# A minibinder against a GIY-YIG nuclease family protein from Streptomyces

The target is a GIY-YIG nuclease family protein from Streptomyces, and the sequence shown may be one domain of it.

Target sequence: MNALQPKGEPPERTALYRLYDASERLLYVGISNNLQTRWHHHTISKPWWHLVTRRDIQWHPDRTAADAAETEAIVTEEPLFNIDKVPRQTLRTGYYDDTADRKKARRLLRRDAKRHYFHVGRTVHITVLAERYEVSARTLYSEIMRGNEHCFSQSRMRITILYAPKF

Starting minibinder sequence: MRELKDLSVDEFYYILDMLKENPDHPAVEDILELMLEAVKDKESPDFKELKKELEAFLEEVRRRRAQ

A model of the two together, with the target as the first chain:
């Protein structure tokens, strides 16, 4: 006896996946309806991918079910790399008091200079770096350029290091 | 096959900064030790600075656990 196929498309099922290292440590939990594409993006964007040795897949009937399971897994299983970031402000408007931003920018510029980030030949996107530092781009530009104007060639918001800046 | 030792210094800093966001996680100490082993023979100035930061954070993690 053949059951009739239901009309319309079935709900799109979504995988909950867990990524483990060689010692069975839970590194990351995620969801995807296309694991090959998602994991390919991880290989490009996540340096910790090199620690992954085992992957586990649990299918859920739709994205809503997978999303709820992901949330519970993150809370209860505490994967190492599921770090939620507060959405960053991309532009500060209306109020201008940049004292805290200047101090933060100086600290992070010095940290990254000590880490040799500002080596000769590197191109830095100022808006991208400001977003990563969680400071306004205007303040970061000012702190980069202060006493270092001769160190860079500039095209729009991109600067290329010609001489090592001092921060 | 890519191994941990083949990462750039910037990629190691990416991992280190992520570990610093979750310092009490039970895996942090062991991963720091793997990273130090992976870079033990690298002698460029950027890797020397990375090793100092890895060692400092590993000492901090060990101190937290001895508490």
């Amino acid at each position: 006896m053949n059951a009739l196929q239901p009309k319309g498309e079935p709900p799109e099922r979504t995988a909950l996946y867990r990524l483990y290292d060689a010692s069975e440590r839970l590194l990351y939990v995620g969801i995807s309806n296309n694991l090959q594409t998602r994991w390919h993006h991880h290989t490009i964007s996540k340096p910790w991918w090199h620690l992954v040795t085992r992957r586990d897949i649990q299918w859920h009937p739709d994205r809503t079910a997978a999303d709820a399971a992901e949330t519970e897994a993150i809370v209860t299983e505490e994967p190492l790399f599921n770090i939620d970031k507060v959405p960053r402000q991309t532009l500060r408007t209306g109020y201008y008091d940049d004292t805290a931003d200047r101090k933060k920018a100086r600290r992070l510029l010095r940290r990254d200079a000590k880490r040799h980030y500002f080596h000769v030949g590197r191109t830095v996107h100022i808006t991208v770096l400001a977003e990563r530092y969680e400071v306004s781009a205007r303040t970061l530009y000012s702190e980069i350029m202060r006493g270092n104007e001769h160190c860079f060639s500039q095209s729009r918001m991109r600067i290329t290091i010609l001489y090592a800046p001092k921060f | 096959m890519r191994e941990l030792k083949d990462l750039s210094v910037d990629e190691f800093y990416y991992i280190l900064d992520m570990l610093k966001e979750n310092p009490d996680h039970p895996a942090v100490e062991d991963i720091l030790e793997l990273m130090l082993e992976a870079v033990k023979d690298k002698e460029s100035p950027d890797f020397k600075e990375l090793k100092k930061e890895l060692e400092a954070f590993l000492e901090e993690v060990r101190r937290r656990r001895a508490q």

The structures and binding outcomes in this document all come from a structure prediction model; none has been measured.

Step 1. The first replacement is leucine 4 to phenylalanine, in the binder's N-terminal loop. The variant is predicted to bind better than the starting design and becomes the current lead. Leu4 packs against the target's Leu51; Phe4 keeps that contact and adds His50, its neighbor on the same target helix. The likely reason is size: the larger aromatic ring offers more nonpolar surface to cover both residues.

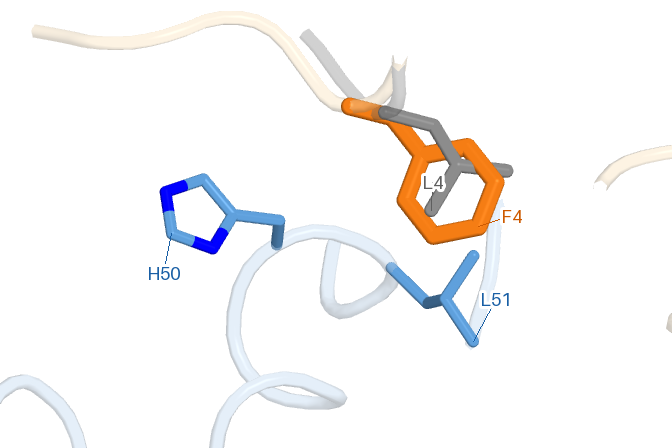
Leucine 4 to phenylalanine in close-up, with the old side chain gray, the new one orange, and target residues His50 and Leu51 blue. These views use one predicted model apiece and draw its polar contacts as dashes; the description keeps to bonds found in a majority of the models.

Step 2. On the lead carrying Phe4, glutamate 11 to phenylalanine is made in the binder's first helix. This variant comes out behind in the prediction, so Glu11 stays. Glu11 lies against Pro47, in a target loop. The model does not settle on a reliable placement for the variant, so no new contacts can be read. One possible reason is the loss of a charged side chain that can rest its carbon chain on proline while remaining soluble.

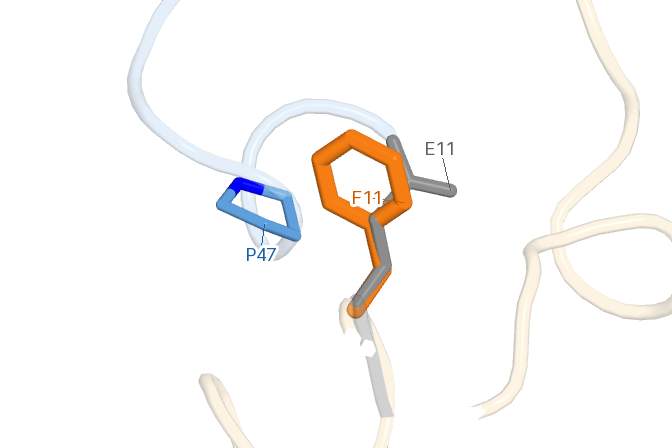
Glutamate 11 to phenylalanine, the variant laid onto the earlier design's pose, with target residue Pro47.

Step 3. The same position is tried again, with glutamate 11 to tyrosine. It too is predicted to bind worse than the current lead, which is kept. Tyrosine brings back a polar hydroxyl but not the negative charge, and again the predicted placement is too uncertain to interpret. The result is consistent with the charge mattering here, though no contact demonstrates it.

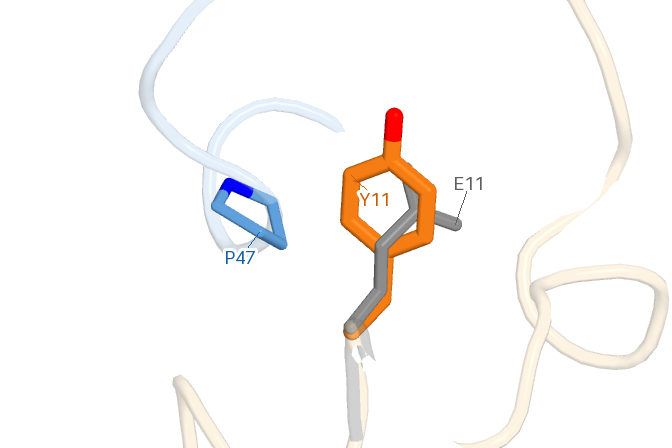
Glutamate 11 to tyrosine, the variant laid onto the earlier design's pose, with target residue Pro47.

Step 4. Glutamate 49 to isoleucine, in the binder's third helix, is the next replacement. The prediction hardly separates it from the current lead, and Glu49 is retained. Glu49 forms a salt bridge with the target's Lys114. Ile49 cannot, and instead packs on the target's Arg115 and His116. The new packing may roughly offset the lost charge pair.

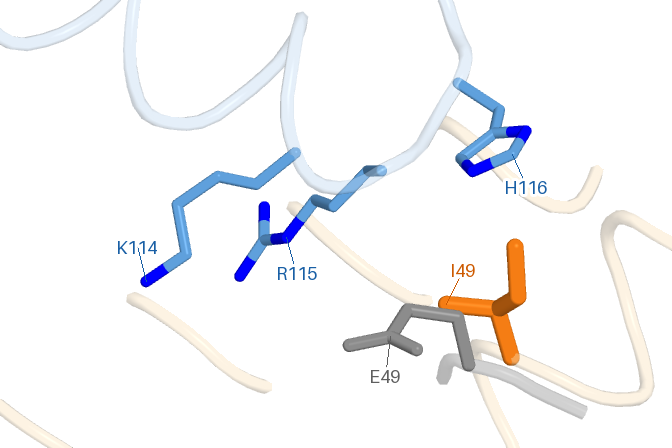
Glutamate 49 to isoleucine in close-up, with target residues Lys114, Arg115 and His116.

Step 5. Leucine 19 to methionine is made near the end of the first helix. The variant is predicted to bind more tightly than the current lead and replaces it. Both side chains pack on Leu80 and Phe81, in a target loop, so the direct contacts are unchanged. The binder does shift, however: Asp17 gains a salt bridge with the target's Arg158, while Asp10 loses one with Arg122. Methionine's flexible, nonpolar chain may suit this surface in the new pose, but the contact list alone does not prove it.

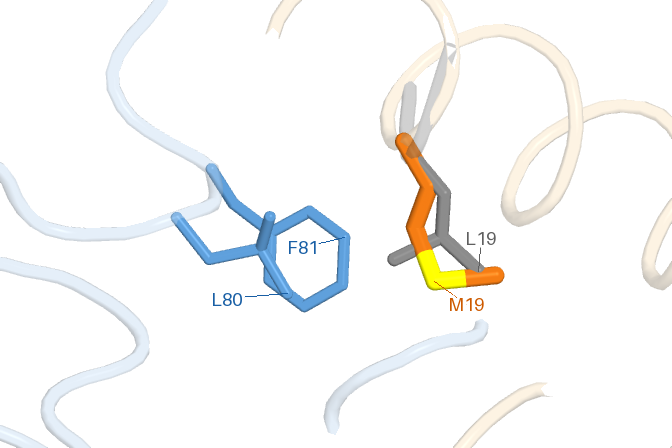
Leucine 19 to methionine, the old binder laid onto the new pose, with target residues Leu80 and Phe81.

Step 6. With Phe4 and Met19 in place, tyrosine 13 to phenylalanine is made in the first helix. It comes out ahead in the prediction and becomes the current lead. Before and after, the ring packs on Arg158, in a target strand. The only chemical difference is the hydroxyl, which has no recorded hydrogen bond to the target; removing it may spare the cost of burying a polar group.

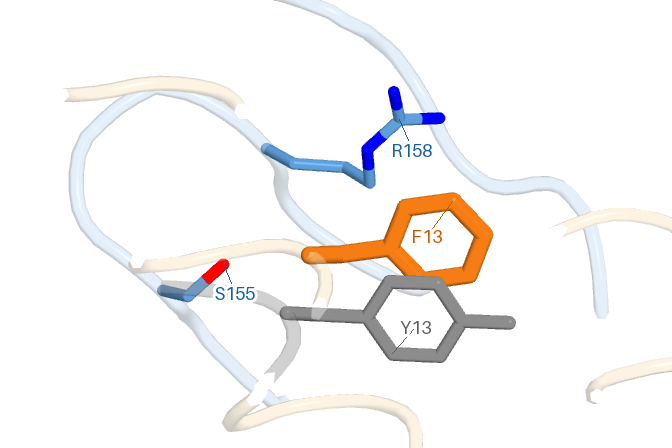
Tyrosine 13 to phenylalanine in close-up, with target residues Ser155 and Arg158.

Step 7. The next replacement is lysine 20 to glutamate, at the end of the first helix. It is predicted to bind about as well as the current lead, and Lys20 stays. Lys20 sits near Arg158, a like charge, so a negative side chain might be expected to help. But the pose moves, and Glu20 has only slight contact with the target's Arg115. Asp17 exchanges its salt bridge with Arg158 for one with Arg111, and now lies near Asp112, another negative charge. These gains and losses may cancel.

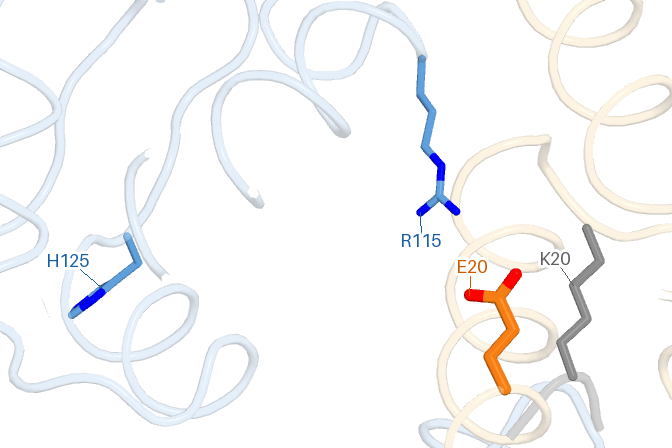
Lysine 20 to glutamate in close-up, with target residues Arg115 and His125.

Step 8. Methionine 19 to alanine returns to the position changed in step 5. The variant is predicted to bind far worse, and Met19 is kept. Met19 packs on the target's Leu80, whereas Ala19 makes only marginal contact with Leu80 and Phe81. Alanine is probably too short to fill the space, and a few new contacts elsewhere, such as Val28 with Leu80, do not make up for it in the prediction.

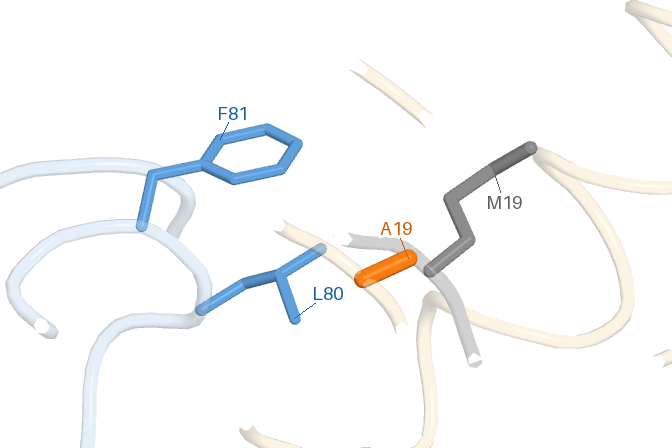
Methionine 19 to alanine in close-up, with target residues Leu80 and Phe81.

Step 9. Glutamate 11 to isoleucine is a third replacement at this position. It falls far behind the current lead in the prediction, so Glu11 remains. As with the two aromatic residues, the model gives no dependable placement. Isoleucine is not aromatic, so the shared feature of all three variants is the loss of glutamate's charge, which remains the simplest, unproven explanation.

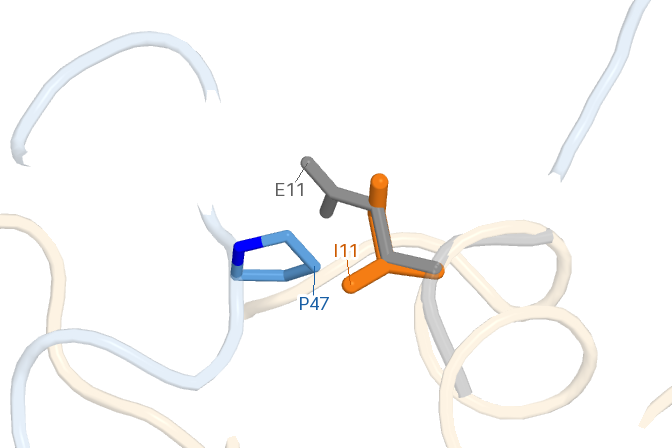
Glutamate 11 to isoleucine, the variant laid onto the earlier design's pose, with target residue Pro47.

Step 10. Leucine 7 to methionine is made in the loop before the first helix. It is predicted to bind worse than the current lead, and Leu7 is kept. Both residues pack on the target's Pro47, and both are nonpolar and similar in size. The contacts do not explain the difference.

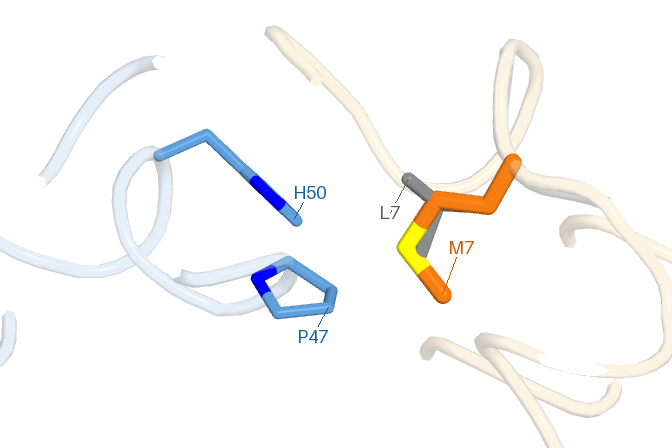
Leucine 7 to methionine, the old binder laid onto the new pose, with target residues Pro47 and His50.

Step 11. Methionine 18 to tryptophan follows, in the first helix. The variant is predicted to bind far more weakly, and the lead is unchanged. Met18 packs on the target's Phe81 and Ile83. No trustworthy pose emerges with Trp18, so its contacts cannot be described; its much greater bulk may be hard to fit where methionine sits.

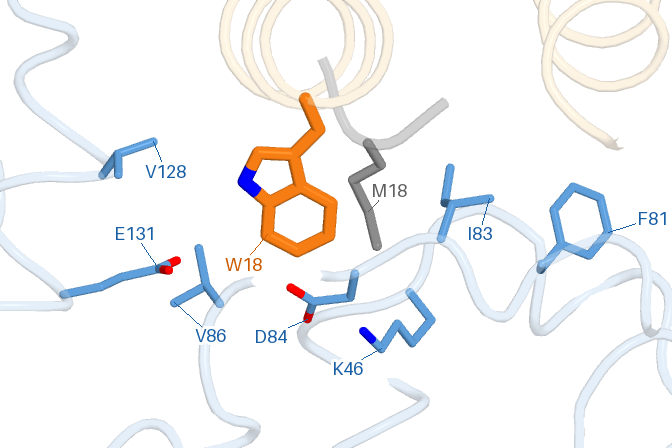
Methionine 18 to tryptophan in close-up, with target residues Lys46, Phe81, Ile83, Asp84, Val86, Val128 and Glu131.

Step 12. Alanine 27 to isoleucine is made in the second helix. It comes out far behind in the prediction, and Ala27 stays. Ala27 packs on Arg25, in a target loop; Ile27 keeps this contact and adds Leu80. Yet the neighboring Pro26 loses its contacts with Arg25, and His25 moves its hydrogen bond from the backbone of Leu26 to that of Glu78. The larger side chain may disturb this close-fitting turn.

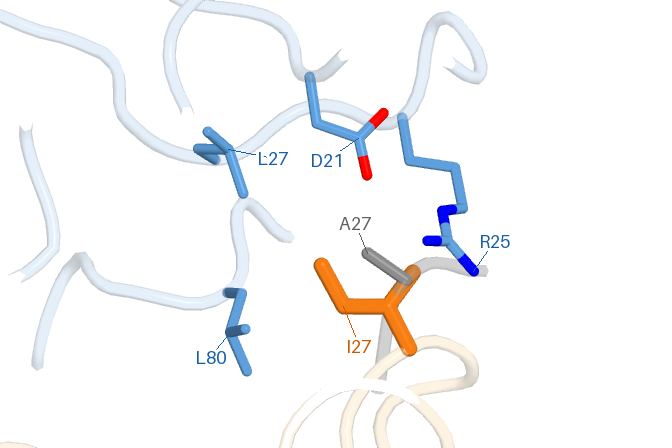
Alanine 27 to isoleucine in close-up, with target residues Asp21, Arg25, Leu27 and Leu80.

Step 13. Two replacements are made together: isoleucine 15 to valine in the first helix and asparagine 22 to arginine in the loop after it. The pair is predicted to bind better than the current lead, and both are carried forward. Val15 keeps contact with the target's Pro47 and Phe81 but gives up Trp48. Asn22 has little contact with the target, whereas Arg22 packs on Glu78 and Leu80 and its side chain hydrogen-bonds to the backbone of Pro79. The long, positive arginine may help beside the negative Glu78, but the two changes were not tested apart.

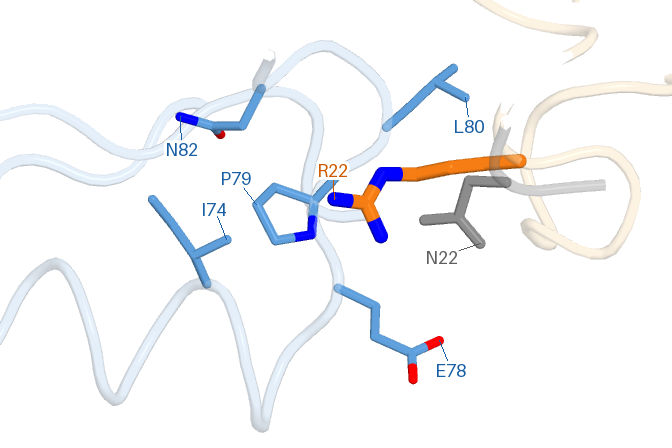
Asparagine 22 to arginine in close-up, with target residues Ile74, Glu78, Pro79, Leu80 and Asn82.

Step 14. Arginine 2 to leucine is made near the binder's N-terminus. It is predicted to bind worse, and Arg2 is retained. The hydrogen bond from residue 2 to the target's His50 comes from the binder's backbone, so it survives the replacement. What disappears is the salt bridge between Asp10 and the target's Arg156. That loss may contribute, although the contacts do not show how residue 2 causes it.

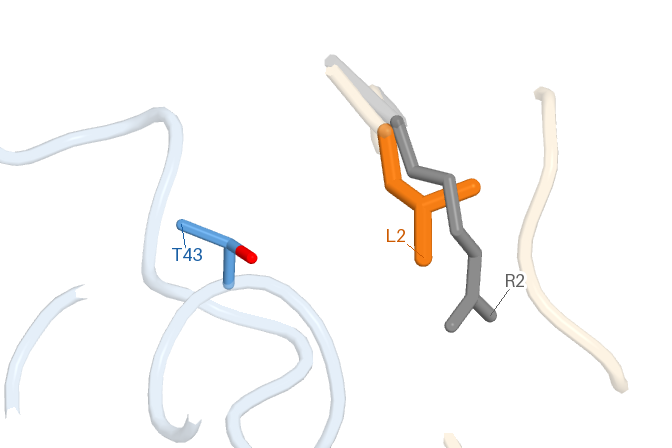
Arginine 2 to leucine, the old binder laid onto the new pose, with target residue Thr43.

Step 15. Glutamate 53 to leucine is made in the third helix. The prediction places it level with the current lead, and Glu53 is kept. Glu53 forms a salt bridge with Arg158, while Leu53 has no lasting contact with the target. The pose also shifts, and Phe13 loses Arg158. The unchanged outcome suggests that this charge pair adds little to the predicted binding.

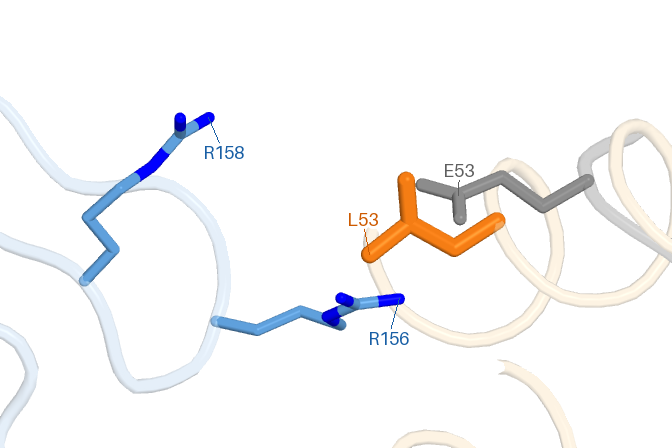
Glutamate 53 to leucine in close-up, with target residues Arg156 and Arg158.

Step 16. Two replacements are made together in the second helix: alanine 27 to histidine and aspartate 30 to glutamine. The pair is predicted to bind far worse, so neither is adopted. His27 still packs on Arg25, but Gln30 replaces Asp30's salt bridge to that arginine with a hydrogen bond. Arg22 also loses its packing on Glu78 and Leu80. Losing a negative charge opposite Arg25 is a plausible cause, but the larger residue 27 may be equally to blame.

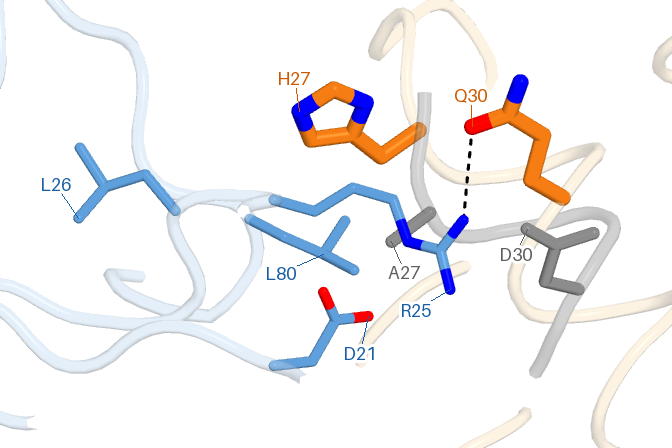
Alanine 27 to histidine and aspartate 30 to glutamine in close-up, with target residues Asp21, Arg25, Leu26 and Leu80.

The overall best is therefore the lead from step 13, carrying Phe4, Phe13, Val15, Met19 and Arg22. It is predicted to bind far better than the starting design.

Final minibinder sequence: MREFKDLSVDEFFYVLDMMKERPDHPAVEDILELMLEAVKDKESPDFKELKKELEAFLEEVRRRRAQ

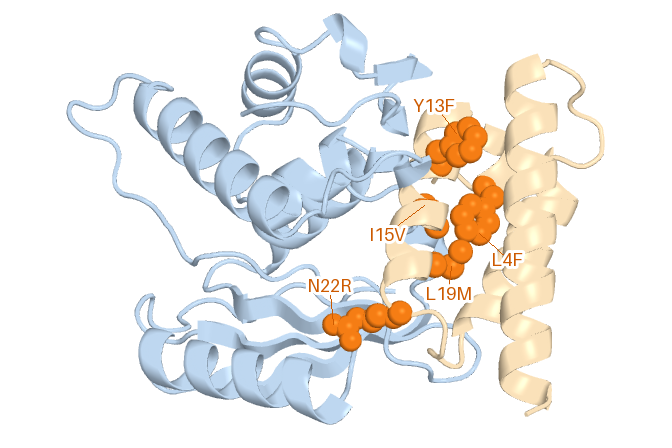
The whole final complex, with the target pale blue, the binder pale orange, and the side chains that differ from the start shown as orange spheres.

What this target wants from a binder, as far as the predictions go, is a nonpolar core framed by well-placed charges. The core rests on the target's Leu80 and Phe81, where the predictions favor methionine at position 19 over leucine, and strongly over alanine. Methionine at 18 is favored over tryptophan. At the N-terminal end, phenylalanine 4 suits His50 and Leu51, and leucine 7 is preferred to methionine against Pro47. Phenylalanine at 13 is favored over tyrosine beside Arg158.

Around this core, the target's arginines call for negative partners. Asp10, Asp17 and Asp30 pair with Arg156, Arg158 and Arg25 in the final model, though only Asp30 was replaced, and only alongside Ala27. Not every charge counts equally: exchanging Glu49 or Glu53 for a nonpolar residue, or reversing Lys20, leaves the prediction about level. Arginine 22 looks useful near Glu78 and Pro79, but its benefit is not separated from that of valine 15.

The predictions advise against replacing Glu11 with phenylalanine, tyrosine or isoleucine, and against leucine at position 2. They also favor keeping residue 27 small: isoleucine fares far worse there, as does histidine when combined with the change at 30.